# A nanobody on the helices of a response regulator receiver domain

The starting design is a nanobody that rests its three binding loops on an acidic, largely helical face of a response regulator receiver domain-containing protein from Pseudozobellia.

Target: MRELLTDICIIDDDAISVFGLKRGLKKLYPSKDLDPVVFENGLDALEDFEQRRRDGQKLPTIIFIDLNMPVLGGWEFMDEFSNSHPSKETWPEIFIMSSSINPDDHEKARFYGLEGHYLTKPVNKETLEKVLPKAGRP

Starting nanobody: EVQLVESGGGLVQAGGSLGLSCSASGLTGRIVFMGWYRQAPGKQREFVARILSGGSTKYADTVKGRFTISRDNAKNTVYLQMNSLKPEDTAVYYCSSYVLRSGEYWGQGTLVTVSS

Structure prediction before any mutation:
Amino acid sequence: MRELLTDICIIDDDAISVFGLKRGLKKLYPSKDLDPVVFENGLDALEDFEQRRRDGQKLPTIIFIDLNMPVLGGWEFMDEFSNSHPSKETWPEIFIMSSSINPDDHEKARFYGLEGHYLTKPVNKETLEKVLPKAGRP
Amino acid sequence: EVQLVESGGGLVQAGGSLGLSCSASGLTGRIVFMGWYRQAPGKQREFVARILSGGSTKYADTVKGRFTISRDNAKNTVYLQMNSLKPEDTAVYYCSSYVLRSGEYWGQGTLVTVSS
């Protein structure tokens, strides 16, 4: 069983958002050598996951995904990912990132079983502290 | 080689309906989505609708409520039902598909002409 922060995937086209998330993770786990892989849209992530499958490699342990992205947005990614991986017990831990407090997005998160995994941007150390494990923190 | 073949284009009066279809063959991977774009003379190609393999759909605001996209996964075919057609819908309609690990593919297009 892999530790949650072993294989981190960030799917977000906003470089400022990605930088802030990486910084928040580093602040929360300063002794860990975290090296998230970053995709700028959901389609590039799906391509990577299919390549992993063909190579006999595992999915990421955790995914942070933004809702508003070019090419394939966050909910479109979730639709395709859930269809391709119907057994939720095999999923990475998935967190939704959004600037919006839109009730429709919260209902969609609940549909995928991600109600407690909805993060309001900006995602910083304080946000992550509420949802990530205490192990490995100062 | 992946090939997309559209059919169903033609001439129709304003207020009428027309159905388009597009079949994919030669697949080298899983289709992520199929969809429709259109291009009127002198204009840029614009998005019309797309459908993911899981069934989620997306429509351009200009066609929402009038057009319906659907697919038959067994036949690798996408359909576009166009109702309440307007002269502004006159365009060449292109089928598109993204095939995982292979990329994006386009059909040759089918002309839809809506006359008043």
């Amino acid at each position: 069983m892999r530790e949650l922060l072993t294989d981190i995937c960030i799917i977000d086209d906003d470089a400022i958002s990605v930088f802030g998330l990486k910084r928040g993770l580093k602040k929360l786990y300063p002794s860990k050598d975290l090296d998230p892989v970053v995709f700028e849209n959901g389609l590039d992530a799906l391509e990577d996951f299919e390549q992993r499958r063909r190579d006999g490699q595992k999915l990421p342990t955790i995914i942070f995904i933004d809702l508003n992205m070019p090419v394939l947005g966050g909910w479109e990614f979730m639709d395709e990912f859930s269809n391709s991986h119907p057994s939720k017990e095999t999923w990475p831990e998935i967190f939704i990132m959004s600037s919006s407090i839109n009730p429709d997005d919260h209902e969609k998160a609940r549909f995928y079983g991600l109600e407690g995994h909805y993060l309001t941007k900006p995602v910083n150390k304080e946000t992550l502290e509420k949802v990530l494990p205490k192990a490995g923190r100062p | 080689e992946v090939q997309l073949v559209e059919s169903g284009g033609g001439l129709v009066q304003a207020g009428g309906s027309l159905g388009l279809s597009c079949s994919a063959s030669g697949l080298t991977g899983r289709i992520v989505f199929m969809g429709w774009y259109r291009q009127a003379p002198g204009k840029q190609r614009e998005f019309v609708a797309r459908i993911l393999s899981g069934g989620s759909t997306k429509y351009a605001d200009t066609v929402k409520g009038r057009f319906t996209i659907s697919r038959d996964n067994a036949k690798n075919t996408v359909y576009l039902q166009m109702n309440s057609l307007k002269p502004e819908d006159t365009a060449v309609y292109y089928c598109s598909s993204y095939v995982l690990r292979s990329g994006e593919y386009w059909g040759q297009g089918t002309l839809v002409t809506v006359s008043s």

Numbering runs sequentially along each chain, without antibody conventions. The structures are predicted, and each swap's effect is inferred from how a model rates the interface, with nothing measured.

CDR1 and CDR2 lie mainly against the target's Glu76, Asp79 and Glu80, while CDR3 covers its helix from Leu43 to Arg54. Each candidate carries one swap in the parent, the best design so far.

## CDR1 and CDR2 on the acidic face

The first candidate has tyrosine in place of Val32, which rests on the target's Leu43. So edited, the nanobody is predicted to bind less strongly. No reliable pose emerges; the ring may be too bulky for this spot.

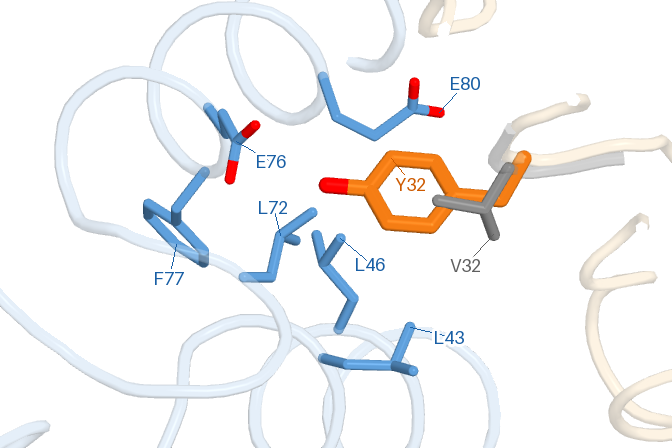
Tyrosine in place of Val32 (old side chain gray, new orange), overlaid on the parent's pose near target Leu43 and Glu80 (blue). Here and below, any dashes link polar atoms that lie close in one sampled model; the text follows the consensus of the predictions, so the two can differ.

Next comes aspartate in place of Gly54, which grazes the target's Asp79, Glu80 and Asn83. Checked in silico, it looks like a downgrade. Its placement is uncertain, but the neighboring acids could repel it, or the loop may need glycine's flexibility.

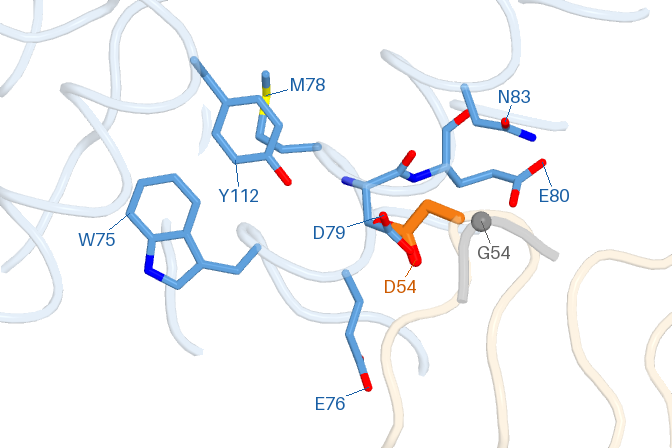
Aspartate in place of Gly54, overlaid on the parent's pose near target Asp79, Glu80 and Asn83.

Tyrosine in place of Ser56 removes a side chain that hydrogen-bonds to the target's Asp79. The result is a tighter predicted binder and becomes the parent. The ring lies against the target's Trp75, Glu76 and Asp79, probably covering surface that serine cannot reach. The binder's Phe33 also gains contact with target Leu72, and its Gly54 backbone bonds to Asp79.

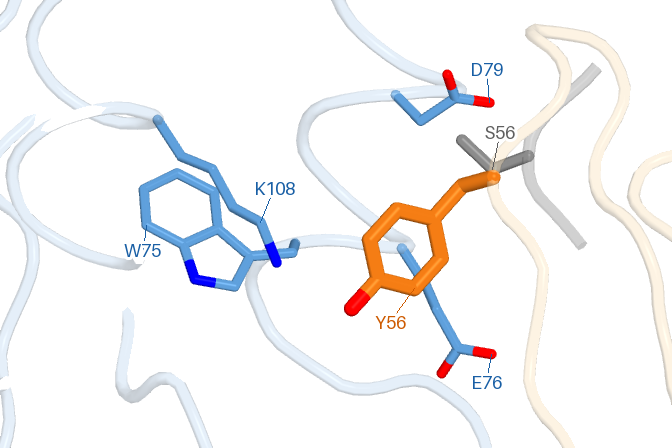
Tyrosine in place of Ser56, with target Trp75, Glu76 and Asp79.

Arginine in place of Val32 alters a residue now touching both Leu43 and Glu80 on the target. By the model's reckoning, this candidate binds far more weakly. Like tyrosine here, it yields no dependable pose, suggesting that fit matters more than a charge complementary to Glu80.

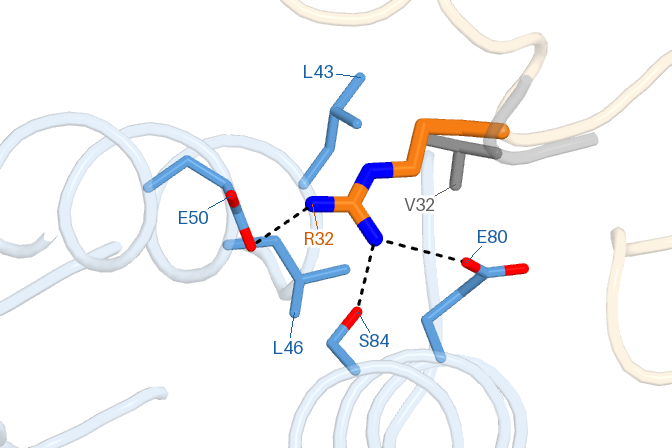
Arginine in place of Val32, with target Leu43 and Glu80.

## CDR3 along the Glu47 helix

Alanine in place of Leu100 shortens a side chain nestled against the target's Leu46, Glu47 and Glu50. With this swap, the nanobody is expected to bind much less strongly. The model cannot place it with confidence; a methyl group probably leaves too much space unfilled.

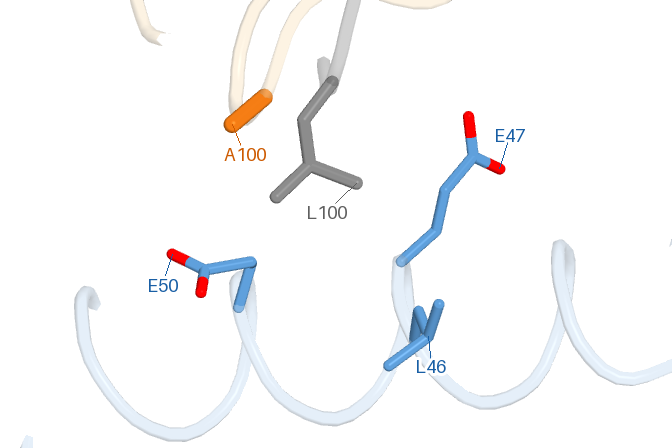
Alanine in place of Leu100, with target Leu46, Glu47 and Glu50.

Leucine in place of Arg101 changes a residue that bonds to the target's Glu47 through its backbone and lies against Glu50 and the like-charged Arg54. In silico, this is a large upgrade, and it is carried forward. Leucine keeps the backbone bond and contacts the target's Glu47, Glu50, Gln51 and Arg54. Relieved repulsion and better packing likely outweigh the salt bridge that the binder's Arg30 loses with Glu80.

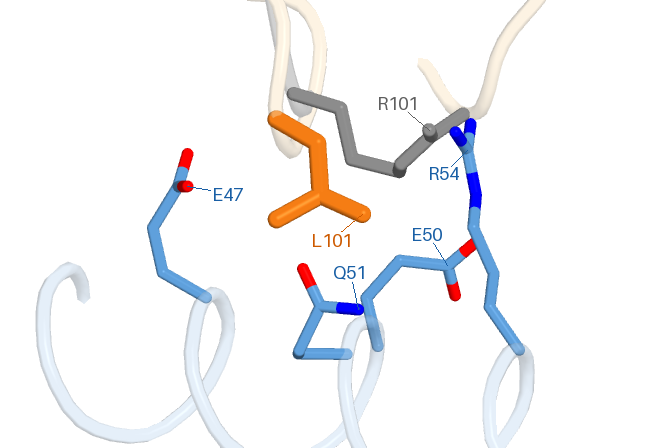
Leucine in place of Arg101, with target Glu47, Glu50, Gln51 and Arg54.

## The CDR2 turn and the CDR3 contacts

Tyrosine in place of Gly54 adds a ring where the backbone bonds to the target's Asp79. The candidate is a looser predicted binder than the parent. The ring reaches the target's Glu80, Asn83 and Ser84, but binder positions 53, 54 and 56 all lose hydrogen bonds, suggesting a displaced turn.

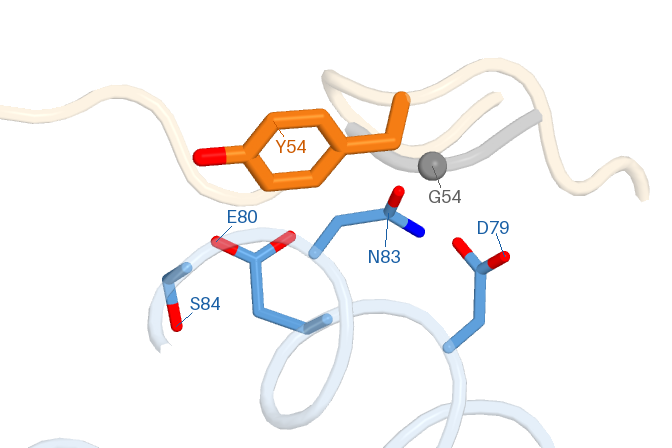
Tyrosine in place of Gly54, with target Asp79, Glu80, Asn83 and Ser84.

Asparagine in place of Leu101 puts an amide where leucine spans the target's Glu47, Glu50, Gln51 and Arg54. The model rates this a far weaker binder and finds no convincing pose. Asparagine also lacks arginine's charge, so leucine's advantage probably depends on its hydrocarbon surface too.

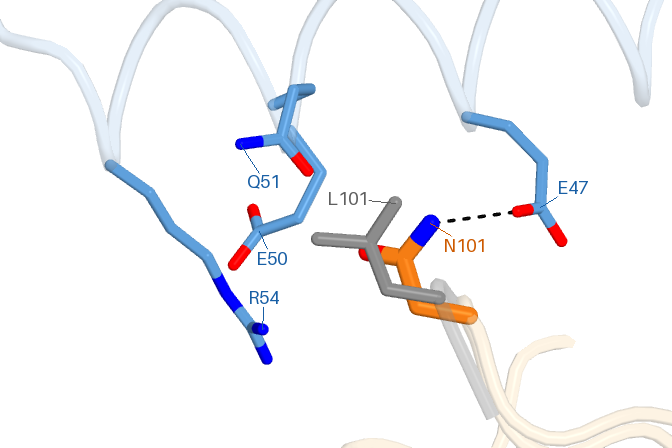
Asparagine in place of Leu101, with target Glu47, Glu50, Gln51 and Arg54.

Aspartate in place of Tyr98 removes a ring that covers the target's Leu43 and Glu47 and hydrogen-bonds to the latter. Binding is predicted to weaken. Those contacts vanish, presumably the main cost, and the new carboxylate sits near the like-charged Glu47.

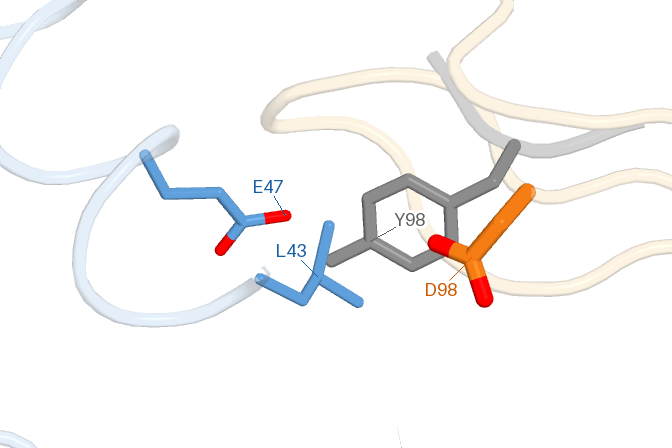
Aspartate in place of Tyr98, with target Leu43 and Glu47.

## Aliphatic side chains against the helices

Tryptophan in place of Leu52 enlarges a residue lying on the target's Glu76 and Asp79. Computationally, it looks like a severe downgrade. With no trustworthy pose to inspect, crowding by the indole is only a plausible explanation.

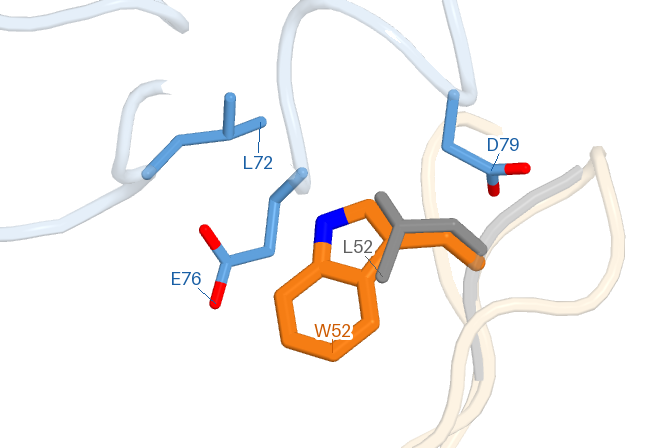
Tryptophan in place of Leu52, with target Leu72, Glu76 and Asp79.

Isoleucine in place of Leu100 moves a branch point in the side chain facing the target's Leu46, Glu47 and Glu50. This gives a tighter predicted binder, which becomes the parent. The same three residues are contacted, so the local contacts do not explain the gain. A subtle reseating may, since the binder's Arg30 regains its salt bridge with target Glu80, and Val32 touches Glu80 as well.

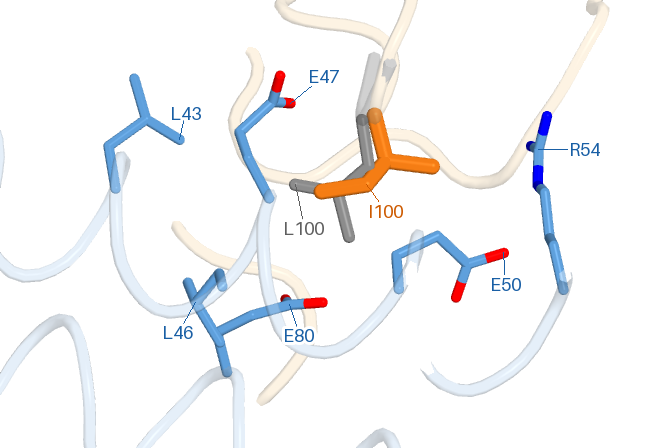
Isoleucine in place of Leu100, with target Leu46, Glu47 and Glu50.

Proline in place of Leu101 alters both the side chain spanning the target's Glu47 to Arg54 and the backbone bonded to Glu47. By the model's reckoning, binding is far weaker. Only the Arg54 contact survives here, probably because proline has no backbone NH to donate and little reach.

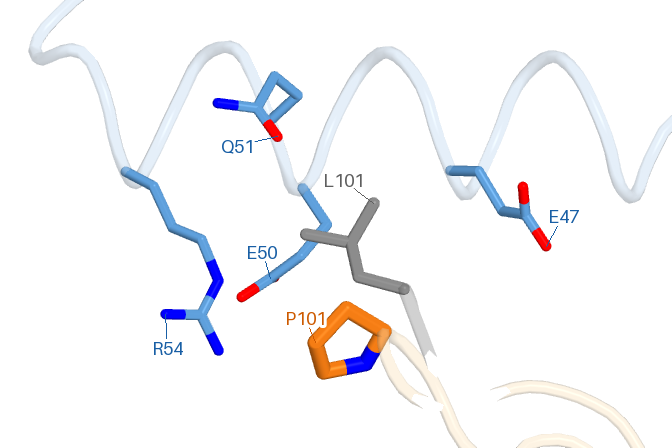
Proline in place of Leu101, with target Glu47, Glu50, Gln51 and Arg54.

## Around Asp79, Asn83 and Leu43

Arginine in place of Tyr56 exchanges the ring on the target's Trp75, Glu76 and Asp79 for a charged chain. The nanobody is then expected to bind less strongly. Arginine touches the same residues and forms a salt bridge with Asp79, but it approaches the target's Lys108, and the binder's Arg30, Phe33 and Leu52 each lose a contact. A neutral ring apparently seats the loops better.

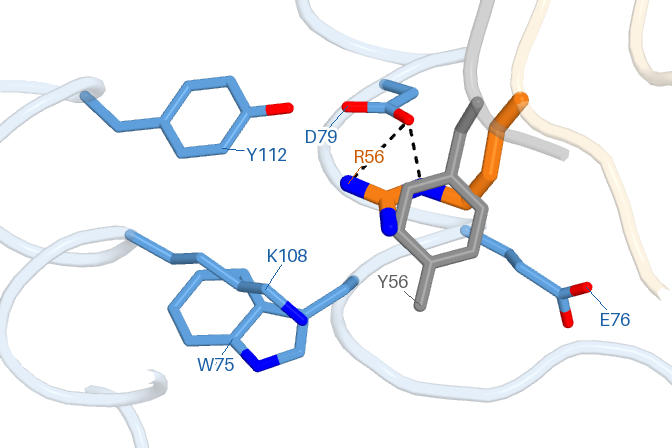
Arginine in place of Tyr56, with target Trp75, Glu76, Asp79 and Lys108.

Tyrosine in place of Ser53 replaces a residue hydrogen-bonded to the target's Glu80 and Asn83. In silico, it is a step down. The ring merely leans on Asn83, and the binder's Tyr56 loses its backbone bond to Asp79. Tyrosine's hydroxyl probably sits too far out to stand in for serine's.

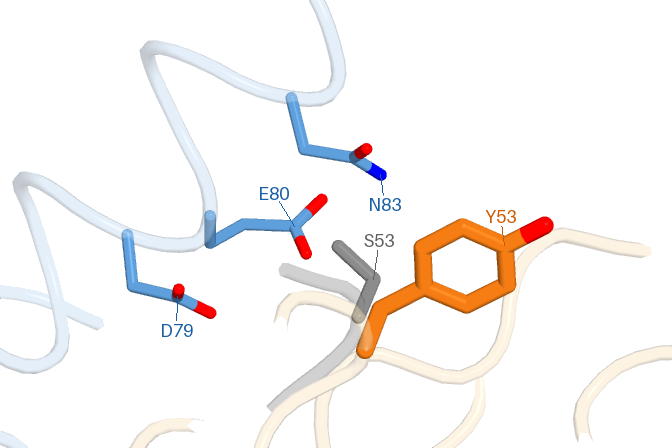
Tyrosine in place of Ser53, with target Asp79, Glu80 and Asn83.

Alanine in place of Gly54 adds one methyl group beside the backbone bond to the target's Asp79. The result is a much looser predicted binder. Alanine touches target Asn83, but positions 54 and 56 lose their backbone bonds to Asp79. Since small, large and acidic replacements all fare worse, the turn probably needs a conformation that favors glycine.

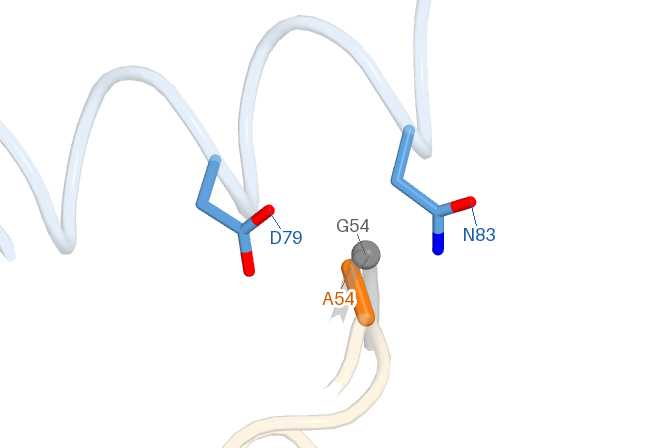
Alanine in place of Gly54, with target Asp79 and Asn83.

Serine in place of Tyr98 keeps a hydroxyl but drops the ring that lies on the target's Leu43 and Glu47. The model judges this candidate far weaker. Serine only brushes Leu43 and makes no bond to Glu47. Losing the ring likely hurts both this and the aspartate candidate, though the contacts leave serine's larger drop unexplained.

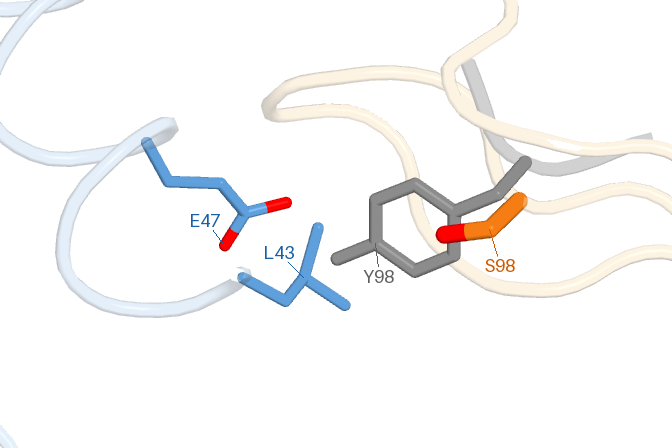
Serine in place of Tyr98, with target Leu43 and Glu47.

## The assembled interface

The best design carries Tyr56, Ile100 and Leu101. It has a confidently modelled interface and is predicted to bind far more strongly than the start.

Final nanobody: EVQLVESGGGLVQAGGSLGLSCSASGLTGRIVFMGWYRQAPGKQREFVARILSGGYTKYADTVKGRFTISRDNAKNTVYLQMNSLKPEDTAVYYCSSYVILSGEYWGQGTLVTVSS

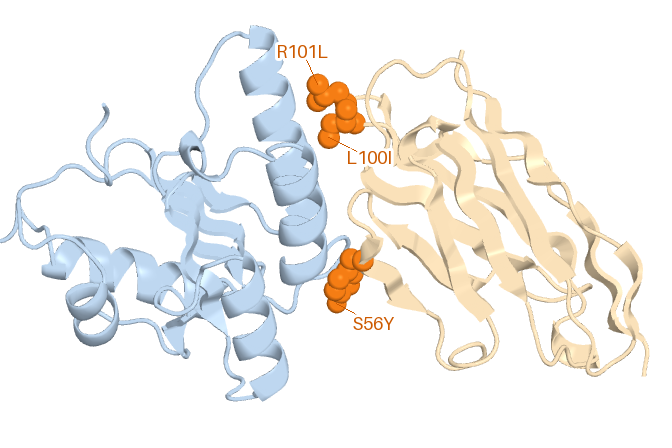
The final complex, with the target pale blue, the nanobody pale orange and the side chains that differ from the start as orange spheres.

Although this face is acidic, the predictions favor well-fitted neutral side chains at the positions tested. In CDR3, they favor tyrosine at 98 over the target's Leu43 and Glu47, isoleucine at 100 against Leu46, and leucine at 101, with its backbone free to bond to Glu47. In CDR2, they favor leucine at 52, serine at 53, glycine at 54 and tyrosine at 56 beside the target's Trp75. CDR1 prefers compact valine at 32. The binder's Arg30 and Arg50, never swapped, supply the salt bridges.

The predictions disfavor extra bulk at 32, 52 and 53, any side chain tried at 54, and shorter residues at 98, 100 and 101. They also argue against placing acids beside the target's carboxylates, or arginine near its Arg54 and Lys108.